# Fitting a nanobody to a phage tail completion protein

A lysine in a loop of the target, the tail completion protein of an uncultured Caudovirales phage, meets the starting nanobody's CDR3 through backbone hydrogen bonds. Nearby, a target arginine forms a salt bridge with the same CDR, while a target helix lies against CDR2.

Target sequence: MAGIFTDAIDTVAASLTALGLKPVTDPRNARPLTVFIELPSFESFGANPTSKVSDVTIVIRVLGAPPGNQDSTDYILGVVDTILGSDIAVINGQPSIATVGSQDLPCYDLTVKLTATL

Starting nanobody sequence: EVQLVESGGGLVQPGGSLTLSCAASGSTSSLSTMAWYRQAPGKKRELVAGILPIGITYYMDSVKGRFTISRDNAKNSVYLQMNSLRAEDTAVYYCAAEDLYTDKPYPYWGQGTLVTVSS

Backbone model:
């Protein structure tokens, strides 16, 4: 079994793929019209030594295309609507700008929460 | 593996119209975004339009309102309707596709089809 962080990334990627979206996990491959999956963060509530991680959060970045024109906004919001209509457990979202190499892409960041126990 | 084959290019007068087609064959169930790129002589290849499997579209600014991308998932085909053509639209047009399961950016490309807009 892979670790809980790899499993969380794979779960989110599989969910995005099932929606017909293109997940990207390698920052070198971040590009317009994909959904970039950031590395997870976690919280632990563990007073129990055998249950050290309970909440994993992953930011996914819906990447538009430069420049930030009306069609790029419409594209991004269409993808966000698709993700919000799915079973992906989004708890937060905000518009943002992603710096990819030397270029800024319009984007929308969604925070996804997963529960995991070791 | 997926193969992409473009058709529909040709010579057209300014203000005219053309429809480009791209047919995909092979392991087409793994396809994600399909897109049209173009490359004019001496210029870099640029994204013209893209379409997700679920029909969400993107257009570059200079073609918005003139070009329409569409997709027939049953035929594994993508189309680019080009209206109100201008000399600046002269380029080789390429069909490209993302794969759902590989990290490689746009692993599938067609051979290209030439569009010439000239009086």

All structures and binding effects here are computed predictions, not experimental findings. Numbering runs sequentially along each chain rather than by an antibody scheme. Each variant mutates the best binder so far, called the reference, and its mutations carry forward only if predicted binding improves.

## Variant 1

Does mutating threonine 33 to valine and isoleucine 56 to valine damage binding? It doesn't; predicted binding improves, and this variant becomes the reference.

In CDR1, Val33 only grazes target Leu33, as threonine does. In CDR2, the shorter Val56 stays against target Tyr75 and Gly78 but leaves Val79. Elsewhere, binder Ser32 gains a hydrogen bond to the backbone of target Gly20, while binder Leu52 and Leu100 pick up target Leu21 and Gly20, respectively. The pair may let the nanobody settle closer to this loop.

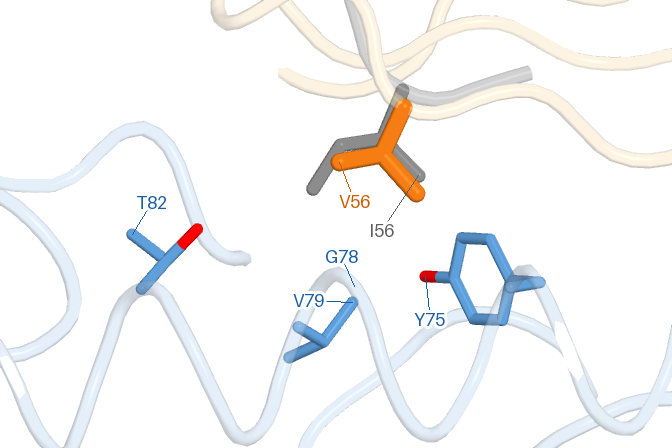
Isoleucine 56 to valine beside target Tyr75, Gly78 and Val79, with the old side chain gray, the new one orange and target residues blue. Throughout, dashed lines are the polar contacts of just the one model drawn; the text follows the consensus of the predictions, so the two can differ.

## Variant 2

What do threonine 57 to valine and leucine 100 to lysine do to the strength of the complex? Nothing notable is predicted, so the reference stands.

Binder position 57 hardly reaches the target either way. In CDR3, Lys100 loses target Gly20 but keeps the Thr17 contact and the backbone hydrogen bond to Lys22. Its long hydrocarbon stem may stand in for leucine.

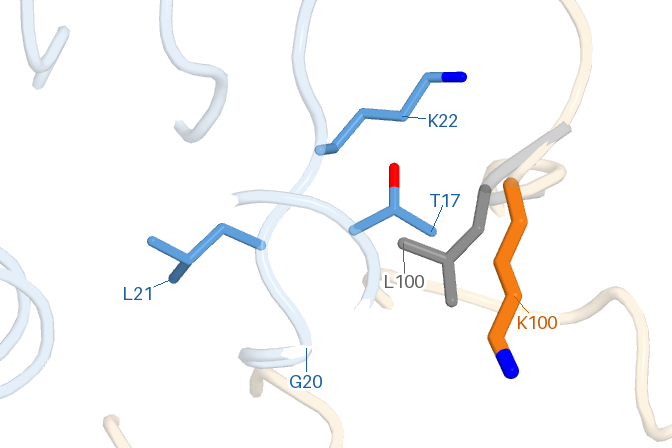
Leucine 100 to lysine beside target Thr17, Gly20 and Lys22.

## Variant 3

Would you keep or drop a variant with leucine 100 to valine and proline 105 to arginine? Drop it; predicted binding suffers.

Val100 still touches target Thr17 but loses Gly20 and the backbone hydrogen bond to Lys22. Arg105 trades proline's packing against target Arg31 for contact with Asn29 and a hydrogen bond to the Arg28 backbone. These gains apparently cannot offset shorter reach and a less constrained CDR3.

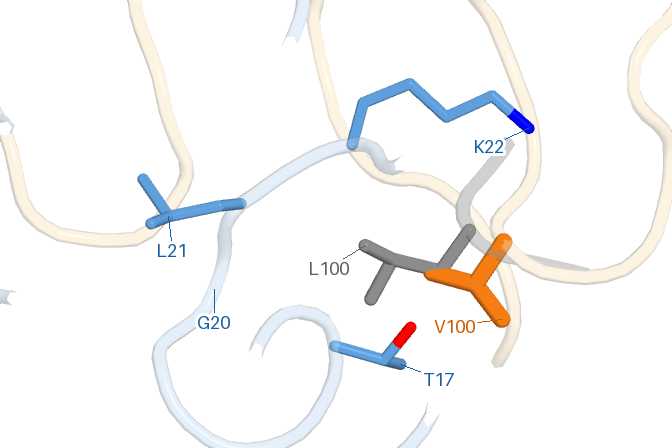
Leucine 100 to valine near target Thr17, Gly20 and Lys22.

## Variant 4

Does mutating valine 56 to tryptophan and aspartate 99 to threonine damage binding? It does; predicted binding suffers badly.

In the reference, Val56 rests on target Tyr75 and Gly78, and binder Asp99 makes a backbone hydrogen bond to target Lys22. The variant cannot be placed reliably, so its contacts are unknown. An indole may be too bulky so close to the helix, though the threonine could contribute.

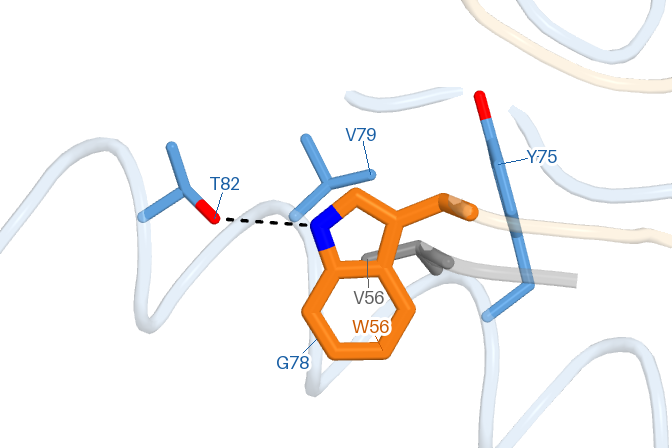
Valine 56 to tryptophan with target Tyr75, Gly78 and Val79.

## Variant 5

What do tyrosine 59 to glutamine and glutamate 98 to tyrosine do to the complex? They are predicted to weaken it.

Gln59 only brushes target Asp71, where tyrosine packs. In CDR3, Tyr98 lies against target Lys22, Arg31 and Thr34, but a neutral ring cannot reproduce glutamate's salt bridge to Arg31. Charge seems more useful here than added surface.

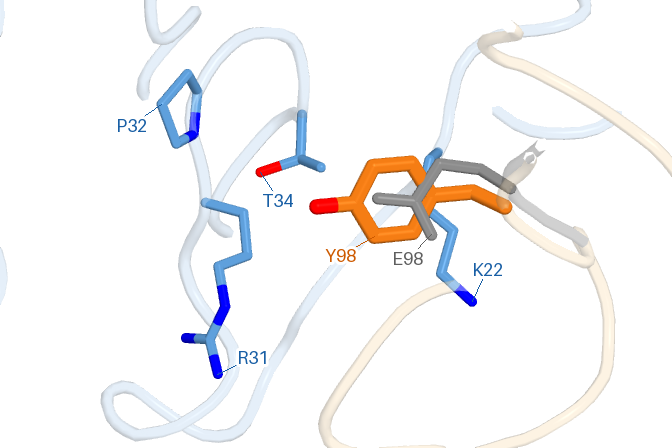
Glutamate 98 to tyrosine among target Lys22, Arg31 and Thr34.

## Variant 6

Would you keep or drop a variant with aspartate 99 to asparagine and tyrosine 106 to lysine? Keep it; predicted binding improves, making this the new reference.

The direct contacts do not explain why: Asn99 retains the backbone hydrogen bond to target Lys22, and Lys106, like tyrosine, only skims target Arg31. Binder Ser32 and Glu98 now pack against target Lys22, and binder Val33 against target Leu33. Binder Leu100 loses its backbone hydrogen bond and Pro105 its packing, so the benefit may come from CDR3 resettling.

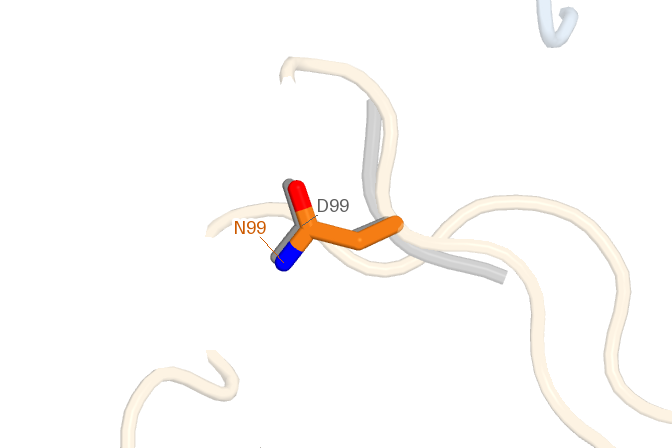
Aspartate 99 to asparagine, with no target residue close enough to draw.

## Variant 7

Does mutating serine 32 to arginine and valine 33 to leucine damage binding? It does; predicted binding falls sharply.

In the reference, little Ser32 hydrogen-bonds to the backbone of target Gly20 and Lys22, while binder Val33 meets target Leu33. No trustworthy arrangement emerges for the variant. Enlarging both neighbors plausibly crowds CDR1 against the target.

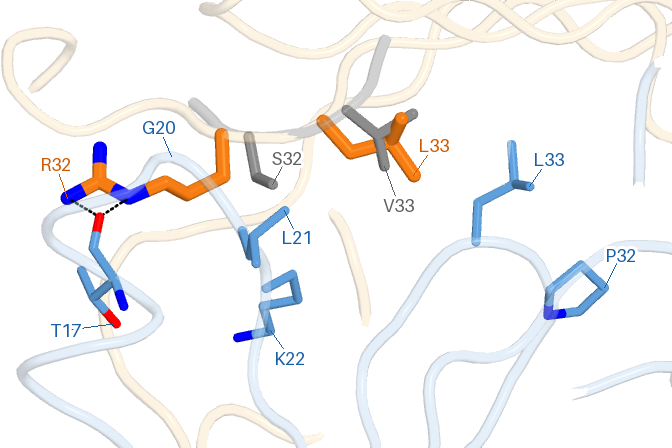
Serine 32 to arginine and valine 33 to leucine near target Gly20, Lys22 and Leu33.

## Variant 8

What do threonine 57 to lysine and glutamate 98 to arginine do to the complex? They are predicted to weaken it greatly.

Binder Thr57 only grazes target Tyr75, whereas binder Glu98 pairs with target Arg31 and touches Lys22 and Thr34. The variant's binding geometry is uncertain, but charge reversal between two positive target residues is a likely source of repulsion.

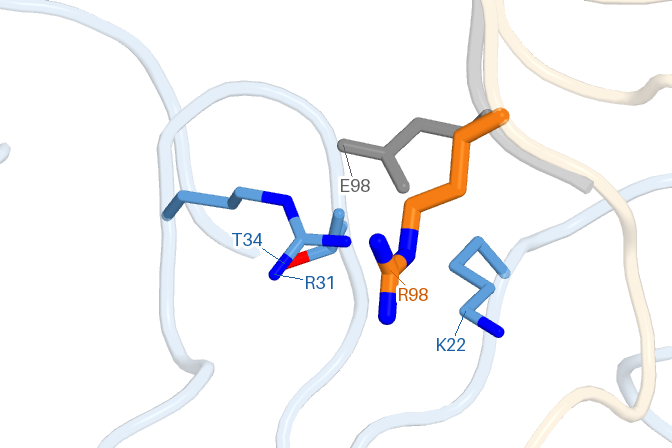
Glutamate 98 to arginine, laid onto the earlier design's pose, with target Lys22, Arg31 and Thr34.

## Variant 9

Would you keep or drop a variant with valine 56 to tyrosine and leucine 100 to isoleucine? Drop it; predicted binding is far poorer.

Tyr56 keeps target Gly78 and hydrogen-bonds to its backbone, but leaves Tyr75. Ile100 adds a backbone hydrogen bond to target Thr17 while losing Gly20 and Leu21. The new polar contacts seem a poor exchange for snug packing.

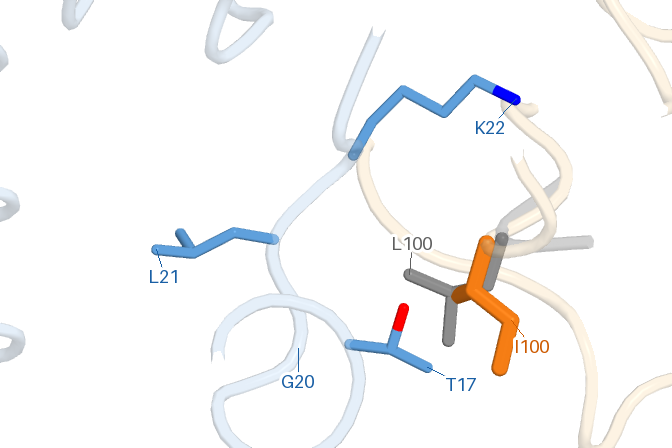
Leucine 100 to isoleucine beside target Thr17, Gly20 and Leu21.

## Variant 10

Does mutating serine 32 to tyrosine and proline 105 to serine damage binding? It does; modelled binding suffers severely.

Tyr32 finds no lasting contact, forfeiting serine's hydrogen bonds to target Gly20 and Lys22. Ser105 loses proline's backbone hydrogen bond to target Arg31 and merely brushes that residue and Lys22. Binder Leu52 and Val56 also shed contacts, suggesting that the disturbance spreads to CDR2.

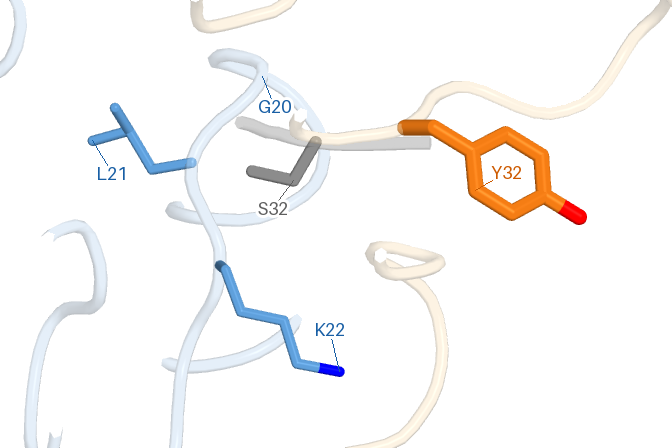
Serine 32 to tyrosine with target Gly20, Leu21 and Lys22.

## Variant 11

What do tyrosine 58 to tryptophan and proline 107 to aspartate do to the complex? They weaken it greatly in the prediction.

Trp58 keeps tyrosine's target partners, Leu33, Ala65, Asp71, Ser72 and Tyr75, and adds a hydrogen bond to Ser72. Asp107 loses proline's contact with target Arg31 despite its complementary charge, and binder Ser32 loses its hydrogen bond to target Lys22. Either the missing proline or the larger ring could be shifting the fit.

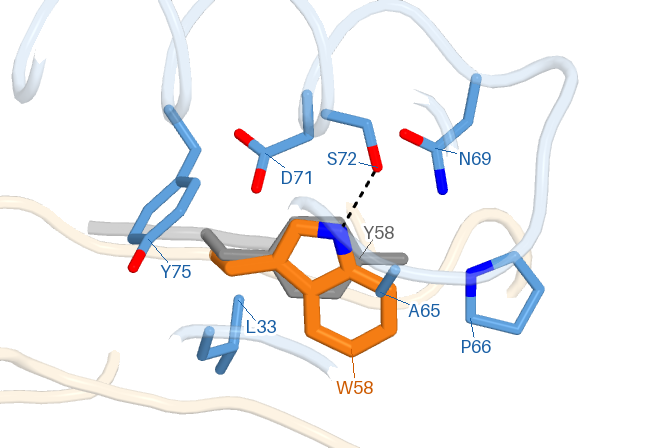
Tyrosine 58 to tryptophan among target Leu33, Ala65, Asp71, Ser72 and Tyr75.

## Variant 12

Would you keep or drop a variant with valine 33 to isoleucine and tyrosine 101 to tryptophan? Drop it; binding is expected to suffer.

Ile33 keeps target Leu33 and reaches Thr34, but neighboring binder Ser32 lets go of target Lys22. Trp101 only skims target Thr17, on which tyrosine rests. Extra bulk at either position may nudge the binder off the target loop.

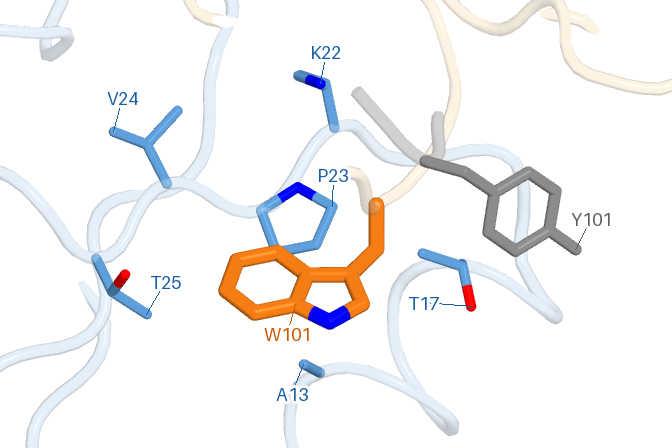
Tyrosine 101 to tryptophan near target Thr17 and Lys22.

## Variant 13

Does mutating glutamate 98 to aspartate and lysine 106 to tyrosine damage binding? It does; predicted binding declines.

Asp98 preserves the salt bridge to target Arg31 but no longer reaches Lys22 or Thr34, suggesting that length matters alongside charge. Tyr106, like lysine, makes only glancing contact, yet it reverses part of variant 6 and may share responsibility.

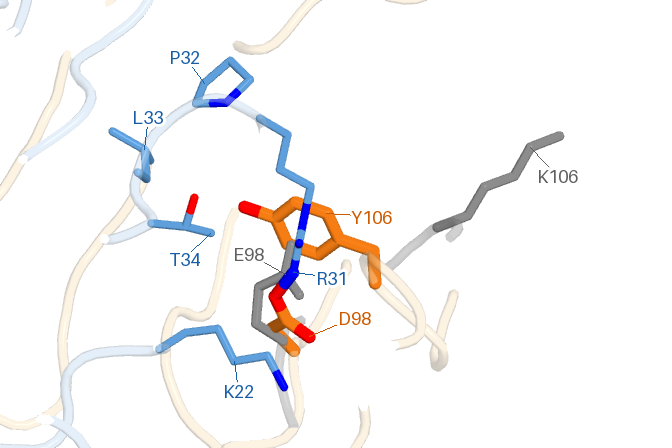
Glutamate 98 to aspartate and lysine 106 to tyrosine with target Lys22, Arg31 and Thr34.

## Variant 14

What do valine 56 to threonine and proline 105 to tyrosine do to the complex? They are predicted to weaken it.

Thr56 resembles valine in shape but is more polar, and it keeps target Tyr75 while losing Gly78. Tyr105 touches target Asn29 in place of proline's backbone hydrogen bond to Arg31. Either loss could account for the result.

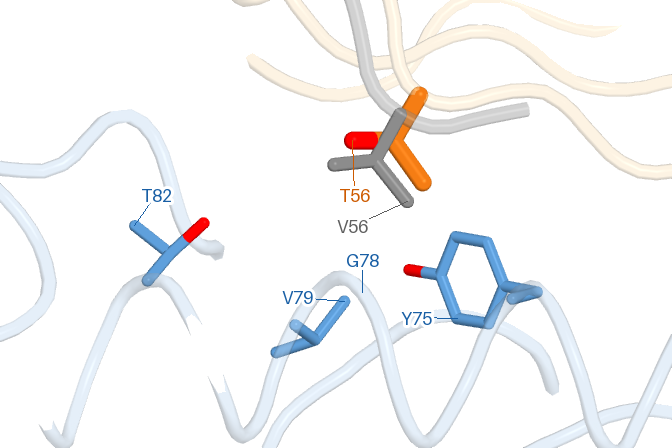
Valine 56 to threonine beside target Tyr75 and Gly78.

## Variant 15

Would you keep or drop a variant with serine 32 to leucine and proline 105 to glutamine? Drop it; predicted binding is much weaker.

Gln105 retains the backbone hydrogen bond to target Arg31. Leu32 sits against target Gly20 and Lys22 but lacks serine's hydroxyl to bond with their backbone. That loss is the likelier cause, although removing proline may also loosen CDR3.

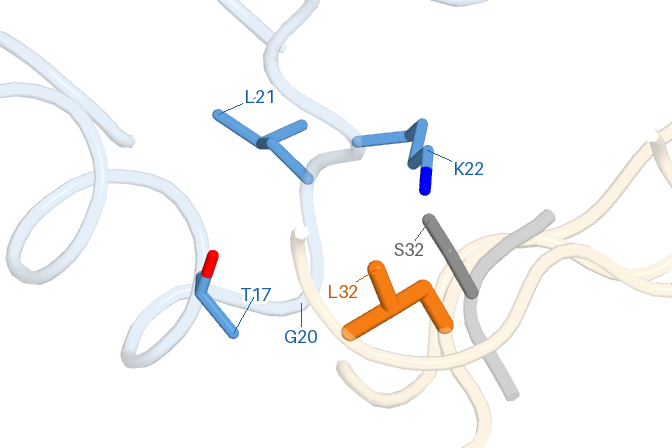
Serine 32 to leucine near target Gly20 and Lys22.

## Variant 16

Does mutating leucine 52 to phenylalanine and leucine 100 to proline damage binding? It does; computed binding deteriorates greatly.

In the reference, Leu52 bridges target Leu21 and Tyr75, and binder Leu100 covers target Thr17, Gly20 and Leu21. The variant yields no dependable bound structure. Phenylalanine may overfill the space between loop and helix, and proline may distort CDR3.

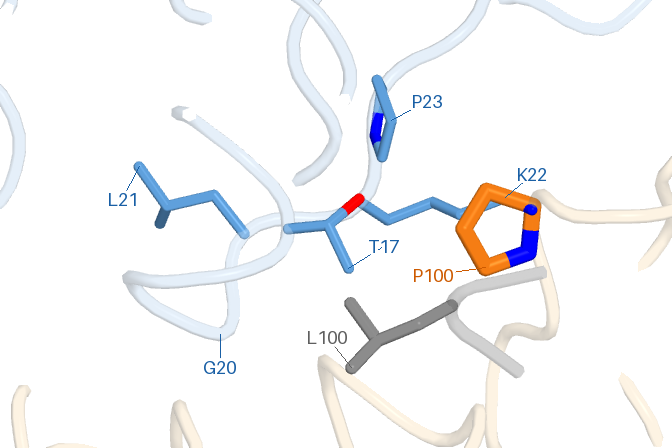
Leucine 100 to proline, laid onto the earlier design's pose, with target Thr17, Gly20 and Leu21.

## What the target wants

The best design is variant 6, predicted to bind far better than the start. It carries threonine 33 to valine, isoleucine 56 to valine, aspartate 99 to asparagine and tyrosine 106 to lysine.

Final sequence: EVQLVESGGGLVQPGGSLTLSCAASGSTSSLSVMAWYRQAPGKKRELVAGILPIGVTYYMDSVKGRFTISRDNAKNSVYLQMNSLRAEDTAVYYCAAENLYTDKPKPYWGQGTLVTVSS

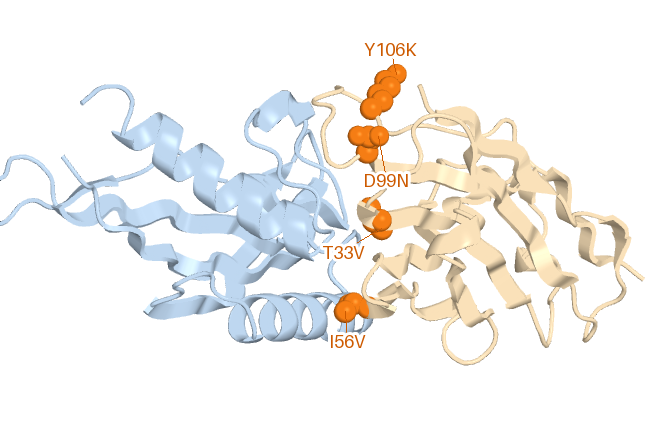
The whole final complex, with the target pale blue, the binder pale orange and side chains that differ from the start as orange spheres.

Because the mutations come in pairs, preferences at single positions are inferences. Around target Lys22 and Arg31, the predictions favor a small hydrogen-bonding side chain at binder position 32, a long acidic one at 98, leucine at 100 (though lysine appears tolerated) and prolines at 105 and 107.

Against the target helix and target Leu33, they favor compact nonpolar valines at binder positions 56 and 33, supported by binder Leu52 and Tyr58. Binder Lys64, never varied, adds salt bridges to target Asp71 and Asp74.

The predictions argue against enlarging binder positions 32 and 33, placing aromatic rings at 56, shortening Glu98 or removing its negative charge, and putting valine, isoleucine or proline at 100.